The target was an HTH LysR-type domain-containing protein.

Target sequence: MEYKTTAKLVIQACDKDLPGVFGHGCVLLLQGIAREHSLNRAAKSMGMAYSKAWRIVNEAEGQLGCKLIERDGARGSTLTPAGERAIAVYEELQADINNVIATKANDLIASIKE

Starting antibody Fv, numbered sequentially along each chain: VH: QVQLQESGPGLVKPSETLSLTCTVSGFSVSKASWHWVRQAPGKGLEWLGVIHKYGYTKYNTPFTSRLTISVDTSKNQFSLKLSSVTAADTAVYYCARDRLGAFDHWGQGTLVTVSS VL: EIVLTQSPDFQSVTPKEKVTITCRASQSVNKNLHWYQQKPDQSPKLLIKHASTLVSGIPSRFSGSGSGTDFTLTINSLEAEDAATYYCQQSDEYPFTFGQGTKLEIK

Computed backbone of the complex, before any changes:
């Protein structure tokens, strides 16, 4: 039997009073804002209601303690430097997790039967 | 091994457009953000701007009307165009890779002289 | 924009001595401050990232400290090869900016 093993990274502050997470959904929205210059257009491209997208971003900003999006004059919205770093950090950690899984998962899972 | 190499004309006439290319090897240009930094002879470093891996740009304030940074993924290159140059634009021009806000790889630099 | 002011502008230093270079930001940059070394006719080289993280391959005599507005680069036992110009750079907000540079010479 072949297995497909995946993991999705979630980043949360230790403060239990903060809502939400910084996760894959927020990363996709931030990438969409970087391309489309609009949270509304990014949400539409994902089939997501604007109010949900707004909450995902605001909760992630609360979790990370910084603004991730800013107004860029006539060019609409762009990422802050913190928003750029947040995506980069998430992608690097997720890639490292994926590499660990690719290296170890099949052998470890095979050992379950024996 | 990531390597960056600037190329372009070393001499540009006043009022014309300075055009430089940075060729990236050992890394996909689509996977990072890329910066241009310059240094006038005997002077300090000056940040010019960035092209983000998602395609948007940010330029230093004095250059917003004259500077264009672009990427060519098929050639694994990014480029700088600076219009309406004067003698004040004479400098060594560096390309650099962004890693979480720090510039961890730099080209060797290319001197561009603006002179009649 | 965020102005970075380095001190001193120039210092002539005896080998083996401790050297301290400061960088002061006009507003908080948190830990988004980086240090570069530039030798004559060479590209800048990243030494310290995020205020205090030593870059792989950089000698341990280099260290960085600080947060917010006040940052320090320290060379604990200066070597002759450390003669160079040193720059700080912030990445907390656009435009990114550099300090004016500190030139170190060997006596």
């Amino acid at each position: 039997m072949e297995y497909k093993t995946t993991a999705k990274l979630v980043i949360q502050a230790c403060d239990k009073d903060l809502p939400g997470v910084f996760g894959h959904g927020c990363v996709l929205l931030l990438q969409g804002i970087a391309r489309e210059h609009s949270l509304n257009r990014a949400a539409k491209s994902m089939g997501m209601a604007y109010s949900k997208a707004w909450r995902i971003v605001n909760e992630a900003e609360g979790q990370l303690g910084c603004k991730l999006i800013e107004r860029d004059g006539a060019r609409g919205s762009t990422l802050t430097p913190a928003g750029e770093r947040a995506i980069a950090v998430y992608e690097e950690l997720q890639a490292d997790i994926n590499n660990v899984i690719a290296t170890k998962a099949n052998d470890l899972i095979a050992s379950i039967k024996e | 091994q990531v390597q960056l190499q600037e190329s372009g004309p070393g001499l540009v006439k006043p009022s014309e457009t300075l055009s430089l290319t940075c060729t990236v090897s050992g890394f996909s240009v689509s996977k990072a953000s890329w910066h241009w930094v310059r240094q006038a002879p005997g002077k300090g470093l000056e940040w010019l701007g960035v092209i983000h891996k998602y395609g948007y740009t940010k330029y230093n304030t004095p250059f917003t009307s004259r500077l264009t940074i672009s990427v060519d993924t098929s050639k694994n290159q990014f480029s700088l165009k600076l219009s309406s140059v004067t003698a004040a634009d004479t400098a060594v021009y560096y390309c650099a890779r962004d890693r979480l806000g720090a510039f961890d790889h730099w080209g060797q630099g290319t001197l561009v002289t603006v002179s009649s | 924009e965020i102005v970075l002011t380095q001190s001193p502008d120039f210092q002539s230093v005896t080998p083996k001595e401790k050297v301290t270079i400061t960088c002061r930001a006009s507003q908080s940059v948190n830990k988004n401050l980086h240090w570069y070394q530039q030798k004559p006719d060479q590209s800048p080289k990243l030494l310290i990232k995020h205020a205090s993280t030593l870059v792989s391959g950089i000698p341990s005599r280099f260290s960085g400290s600080g947060s917010g507005t006040d940052f320090t680069l320290t060379i604990n036992s200066l070597e002759a090869e450390d003669a160079a110009t040193y720059y700080c750079q912030q990445s907390d907000e656009y435009p990114f900016t550099f300090g004016q540079g500190t030139k170190l010479e060997i006596k």

All structures and binding outcomes here are predictions drawn from modelled interfaces, not measurements.

The first mutant changed VH Tyr56 to Val in CDR-H2 of the starting design, the initial template. The tyrosine had rested against target Ala34, Thr78 and Glu84 and hydrogen-bonded to that glutamate. The modelled interface deteriorated sharply, and the antibody could not be placed with confidence. Valine cannot donate a side-chain hydrogen bond, which may explain the loss.

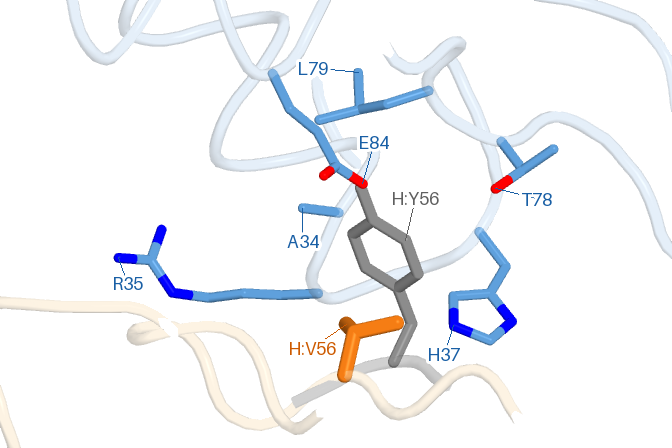
VH Tyr56 (gray) to Val (orange), with target Ala34, Thr78, Glu84 and nearby residues in blue. Each close-up shows one of several predicted models, with close polar atoms joined by dashes; the discussion ignores those that don't recur across predictions.

In CDR-H3, VH Leu100 to Phe enlarged a side chain that lay against target Arg85 and Val89. The modelled interface was about as good as before, and the template stayed. Phenylalanine kept both contacts and reached target Ala88 and Glu92, but covering more of this helix brought no evident benefit.

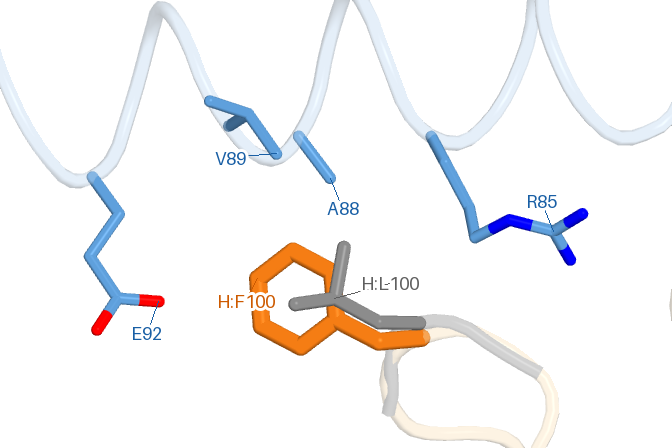
VH Leu100 to Phe, with target Arg85, Ala88, Val89 and Glu92.

VH Tyr56 to Asn replaced the ring that touched target Ala34, Thr78 and Glu84 with a small amide. The modelled interface improved, and this mutant became the template. Asparagine retained the Ala34 contact and the hydrogen bond to Glu84, although VL Tyr94 lost its contacts with that glutamate. Taken with the valine result, this suggested that a hydrogen-bond donor mattered more here than bulk.

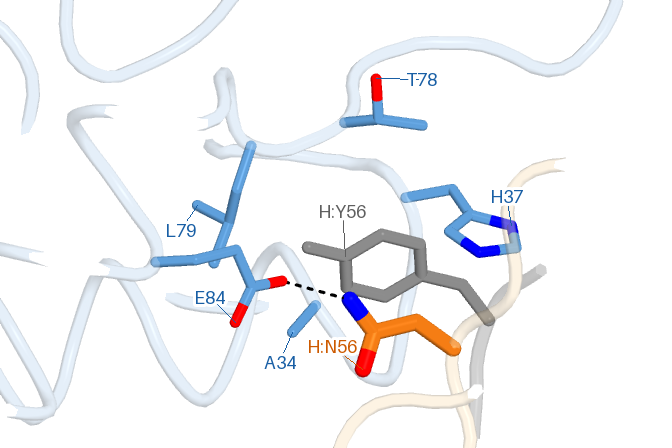
VH Tyr56 to Asn, with target Ala34, Thr78 and Glu84.

In CDR-L3, VL Glu93 to Val removed the charge from a residue that only grazed target Pro81. No appreciable change in the modelled interface followed, and the replacement was not kept. Valine was equally peripheral. VH Lys58 lost its salt bridge to target Asp72, apparently at little cost.

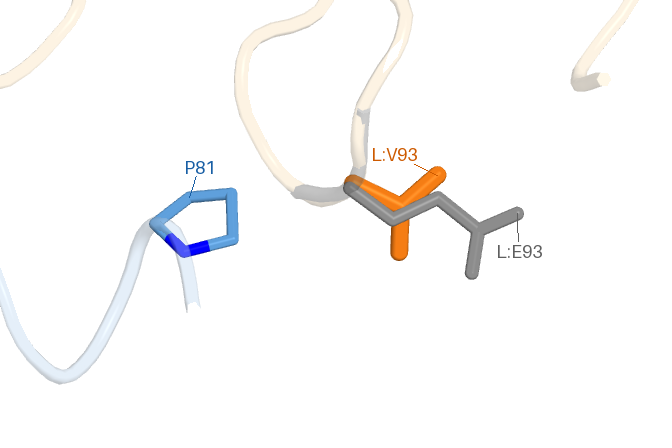
VL Glu93 to Val, beside target Pro81.

The next mutant, VH Lys53 to Tyr, altered a CDR-H2 residue that formed a salt bridge with target Glu91. The modelled interface deteriorated greatly. No reliable binding arrangement emerged, plausibly because a neutral ring could not supply the charge that paired with the glutamate.

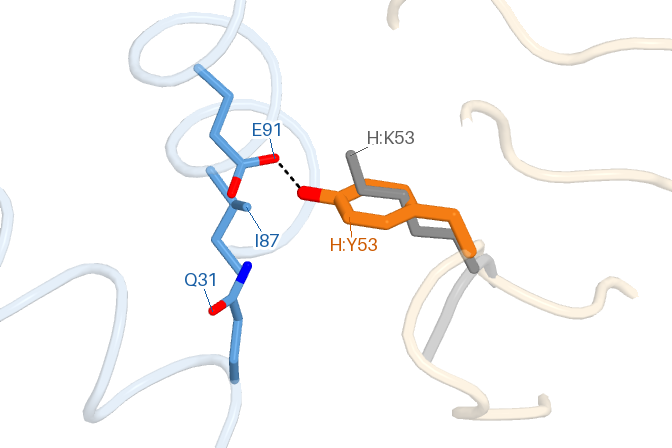
VH Lys53 to Tyr, with target Gln31, Ile87 and Glu91.

VH Lys53 to Val exchanged the same partner of target Glu91 for a short, branched side chain. Again the deterioration was large, and the modelled complex was too uncertain for contacts to be assigned. Valine has neither the reach nor the charge of lysine, both probably useful here.

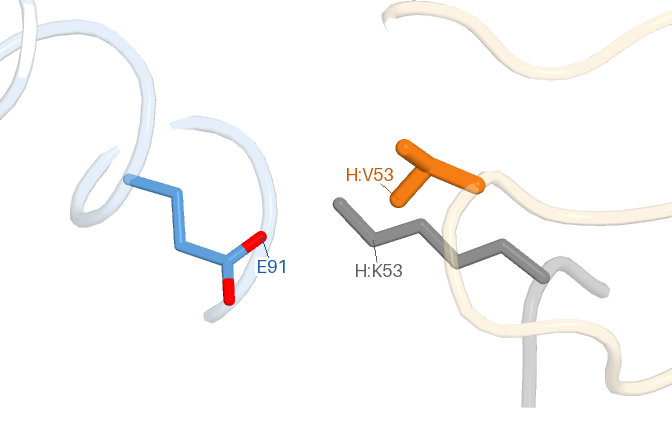
VH Lys53 to Val, beside target Glu91.

At the neighbouring position, VH His52 to Phe put a nonpolar ring where histidine had leaned on target Glu84. The modelled interface deteriorated. Phenylalanine still touched Glu84, and VL Asn32 gained a hydrogen bond to target Arg85. However, VH Tyr54 lost its bond to target Glu91, and VH Asn56 lost both its bond to Glu84 and its contact with target Ala34. The larger ring may have disturbed the rest of CDR-H2.

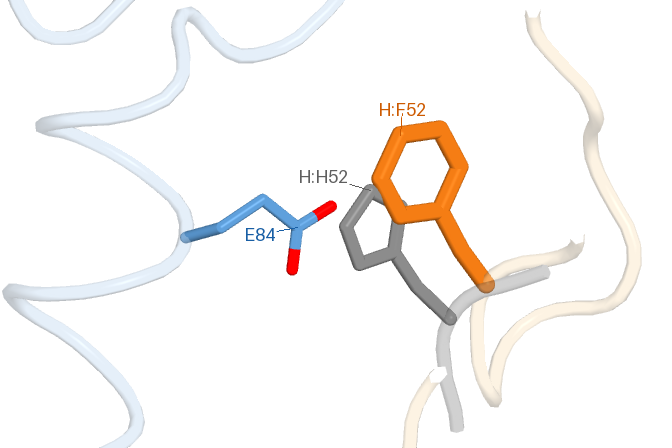
VH His52 to Phe, beside target Glu84.

VH His52 to Ala removed the ring lying against target Glu84 altogether. This also made the modelled interface deteriorate. Alanine scarcely reached the glutamate, and VH Asn56 switched its hydrogen bond from Glu84 to target His37. VH Lys58 gained a bond to target Thr78, while VH Leu100 left target Val89. Histidine thus seemed to help keep VH Asn56 directed at the glutamate.

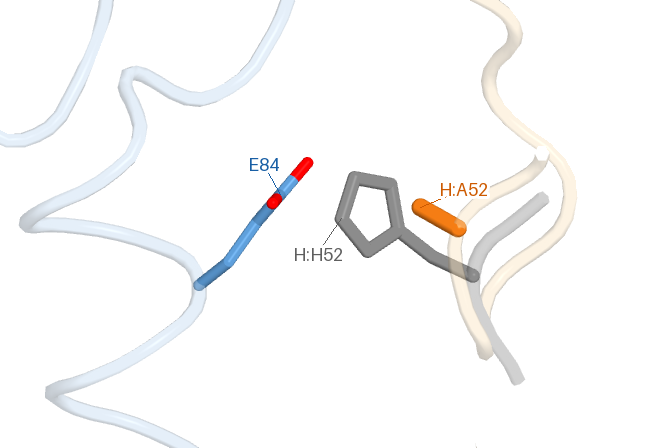
VH His52 to Ala, beside target Glu84.

In CDR-L3, VL Tyr94 to Gln substituted a flexible amide for a ring resting on target Pro81. A large deterioration of the modelled interface resulted, with no dependable placement of the antibody. Aromatic faces pack well against proline, and glutamine probably could not provide an equivalent surface.

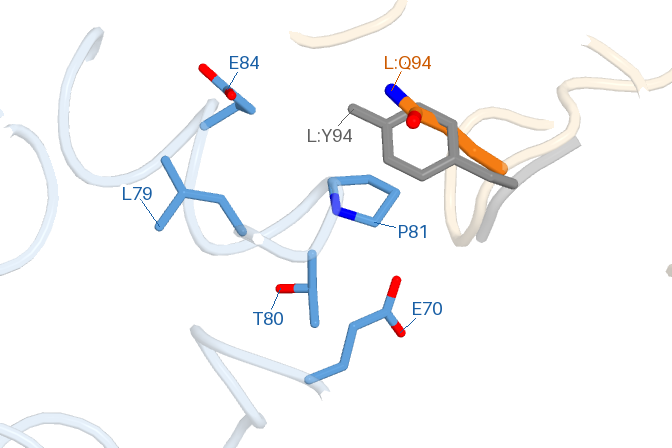
VL Tyr94 to Gln, overlaid on the template's pose, with target Leu79, Thr80, Pro81 and Glu84.

VL Tyr94 to Val placed a small hydrophobic group at the same contact with target Pro81. The modelled interface deteriorated severely, again leaving the binding geometry unresolved. Hydrophobic character alone appeared insufficient without the breadth and reach of the ring.

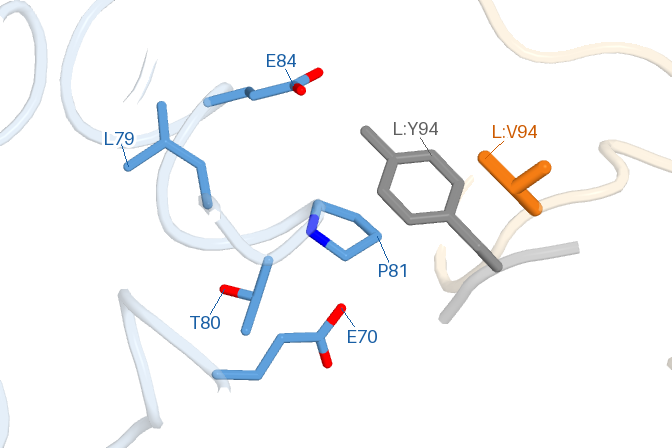
VL Tyr94 to Val, with target Leu79, Thr80, Pro81 and Glu84.

In CDR-L1, VL Asn32 to Phe enlarged a residue that had only brushed target Arg85. The modelled interface improved, and the replacement joined VH Asn56 in the template. The new ring lay against Arg85, whose long chain and flat guanidinium group suit an aromatic partner, and this probably accounted for the gain. Elsewhere, VH Lys58 traded its salt bridge with target Asp72 for packing and a hydrogen bond with target Thr78, and VH Leu100 lost contact with target Val89.

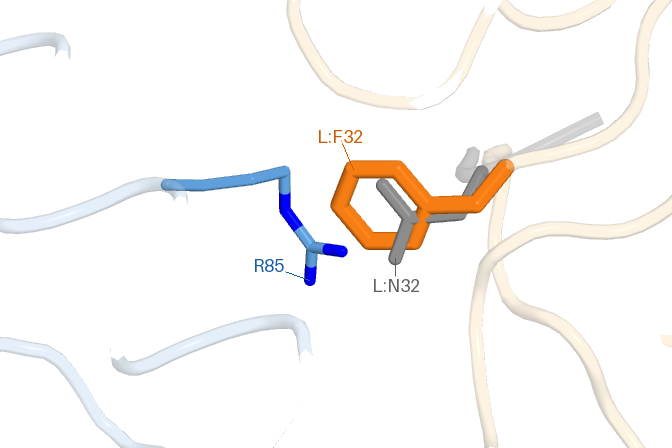
VL Asn32 to Phe, beside target Arg85.

VH His52 to Phe was then made in this template, where the histidine still touched target Glu84. The modelled interface deteriorated markedly. Phenylalanine preserved that contact, but VH Asn56 again lost its hydrogen bond to the glutamate, and VL Phe96 came away from target Pro81. As before, the cost seemed to lie in contacts made by other residues.

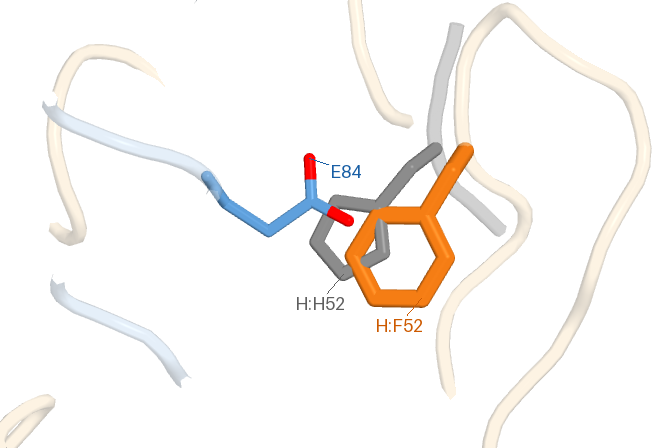
VH His52 to Phe in the VL Phe32 template, beside target Glu84.

VL Tyr94 to Trp expanded the aromatic ring that sat on target Pro81. The result was a deterioration of the modelled interface. Tryptophan covered target Thr80 and Pro81 and hydrogen-bonded to the backbone of target Leu79. VH His52 gained a bond to target Glu84, VH Leu100 regained target Val89, and VH Lys58 recovered its salt bridge to target Asp72 while losing its bond to target Thr78. These mostly added contacts did not explain the outcome.

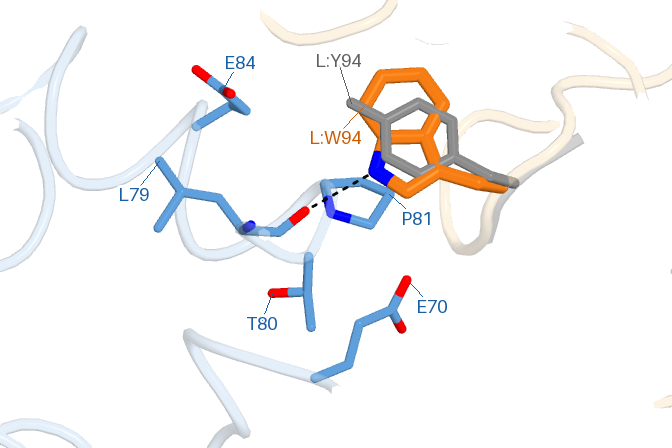
VL Tyr94 to Trp, with target Leu79, Thr80 and Pro81.

VH Lys53 to Tyr was repeated with VL Phe32 present, again removing the salt bridge to target Glu91. The modelled interface deteriorated steeply. The new tyrosine hydrogen-bonded to target Gln31 and Glu91, while VH Tyr54 lost its bonds to both and settled against target Ala34 and Leu79. VH His52 gained a bond to target Glu84, and VH Lys58 lost one to target Thr78. The replacement appeared to sacrifice a charge pair merely to take over its neighbour's partners.

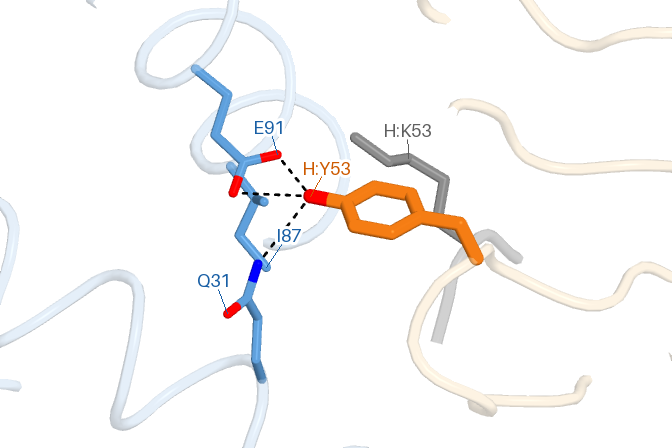
VH Lys53 to Tyr in the VL Phe32 template, with target Gln31, Ile87 and Glu91.

In CDR-H3, VH Arg99 to Tyr replaced the salt-bridge partner of target Glu92. The modelled interface held roughly steady, and the template kept its arginine. Tyrosine lay along Glu92 and hydrogen-bonded to it, and VH Leu100 regained target Val89. Together these contacts may have offset the lost charge pair.

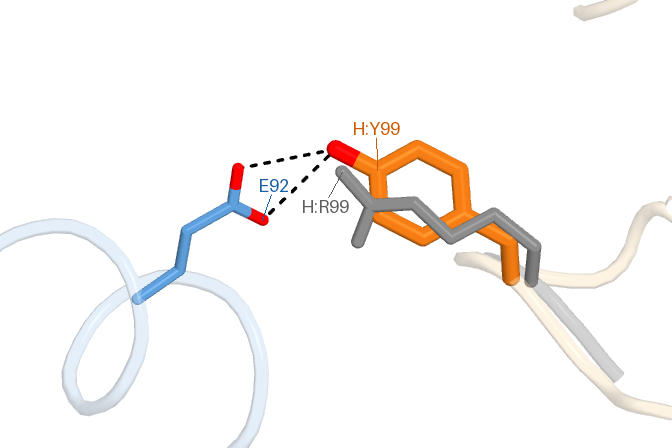
VH Arg99 to Tyr, beside target Glu92.

VL Asp92 to Leu changed a CDR-L3 residue in only marginal contact with target Pro81 and Arg85. The modelled interface deteriorated greatly, and no trustworthy pose was obtained. Such slight contacts did not account for this, although the aspartate might have supported the loop's shape or complemented the nearby arginine's charge.

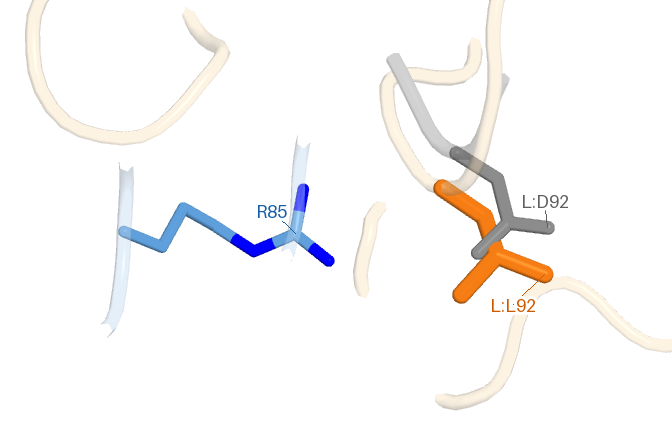
VL Asp92 to Leu, beside target Arg85.

In CDR-H2, VH Tyr54 to Arg replaced a side chain that hydrogen-bonded to target Gln31 and Glu91 and lay against target Gln31 and Arg35. With this replacement the modelled interface deteriorated. Arginine still touched Gln31 and formed a salt bridge with target Glu84, and VH Leu100 regained target Val89. These gains apparently did not compensate for the tyrosine's hydrogen bonds and its contact with Arg35.

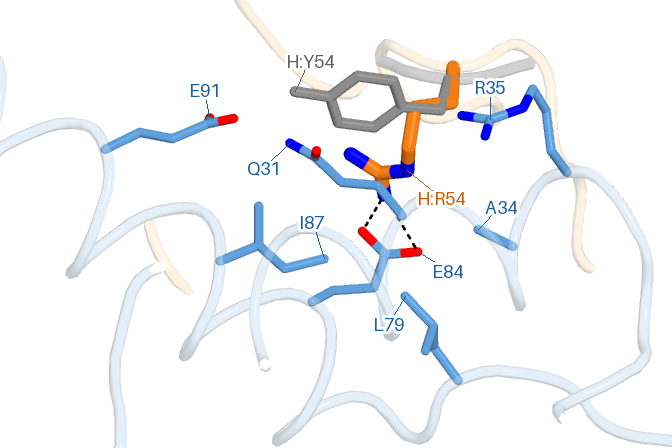
VH Tyr54 to Arg, with target Gln31, Arg35, Glu84 and Glu91.

VH His52 to Gln exchanged the ring against target Glu84 for a flexible polar side chain. The modelled interface deteriorated sharply. Glutamine touched the glutamate and hydrogen-bonded to it, and VH Tyr54 gained contact with target Ile87, but VH Asn56 turned from Glu84 to target His37. Every replacement of VH His52 had broken the bond between VH Asn56 and Glu84, making this a plausible shared cause.

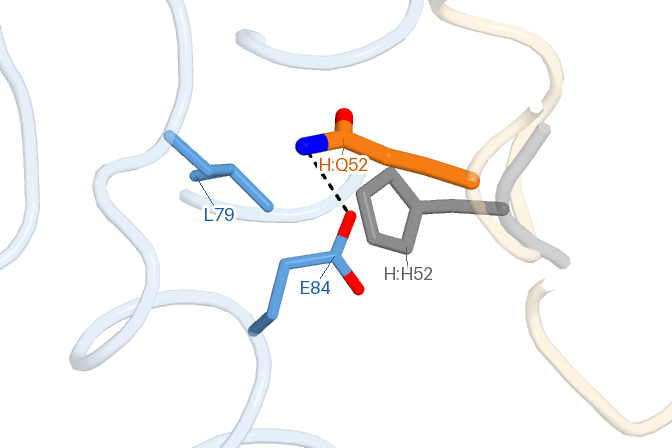
VH His52 to Gln, with target Leu79 and Glu84.

The best design overall combined VH Tyr56 to Asn with VL Asn32 to Phe. Its modelled interface was greatly improved over that of the starting design and was predicted with moderate confidence.

Final sequence: VH: QVQLQESGPGLVKPSETLSLTCTVSGFSVSKASWHWVRQAPGKGLEWLGVIHKYGNTKYNTPFTSRLTISVDTSKNQFSLKLSSVTAADTAVYYCARDRLGAFDHWGQGTLVTVSS VL: EIVLTQSPDFQSVTPKEKVTITCRASQSVNKFLHWYQQKPDQSPKLLIKHASTLVSGIPSRFSGSGSGTDFTLTINSLEAEDAATYYCQQSDEYPFTFGQGTKLEIK

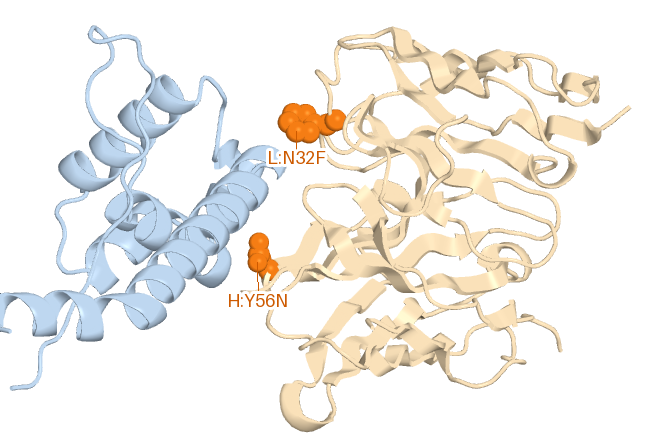
The final complex, with the target in pale blue, the antibody in pale orange, and VH Asn56 and VL Phe32 as orange spheres.

Overall, the predictions favored a binder that met the target's helical glutamates with well-placed polar side chains from CDR-H2. Target Glu84 was best served by VH His52 together with a small hydrogen-bond donor, VH Asn56. Target Glu91 called for the positive charge of VH Lys53 and the hydroxyl of VH Tyr54, which also engaged target Gln31. VH Lys58 added contacts with target Glu70 and Thr78. From VL, the predictions favored aromatic rings, with VL Phe32 against target Arg85 and VL Tyr94 and VL Phe96 against the target's loop residue Pro81.

VH Arg99, VH Leu100 and VL Glu93 each tolerated the one replacement tried, without predicted gain. The models disfavored valine at VH position 56, neutral residues in place of VH Lys53, arginine in place of VH Tyr54, leucine in place of VL Asp92, and every tested replacement of VH His52 or VL Tyr94. New contacts were generally a poor exchange when they displaced the existing hydrogen bonds from CDR-H2 to target Glu84 and Glu91.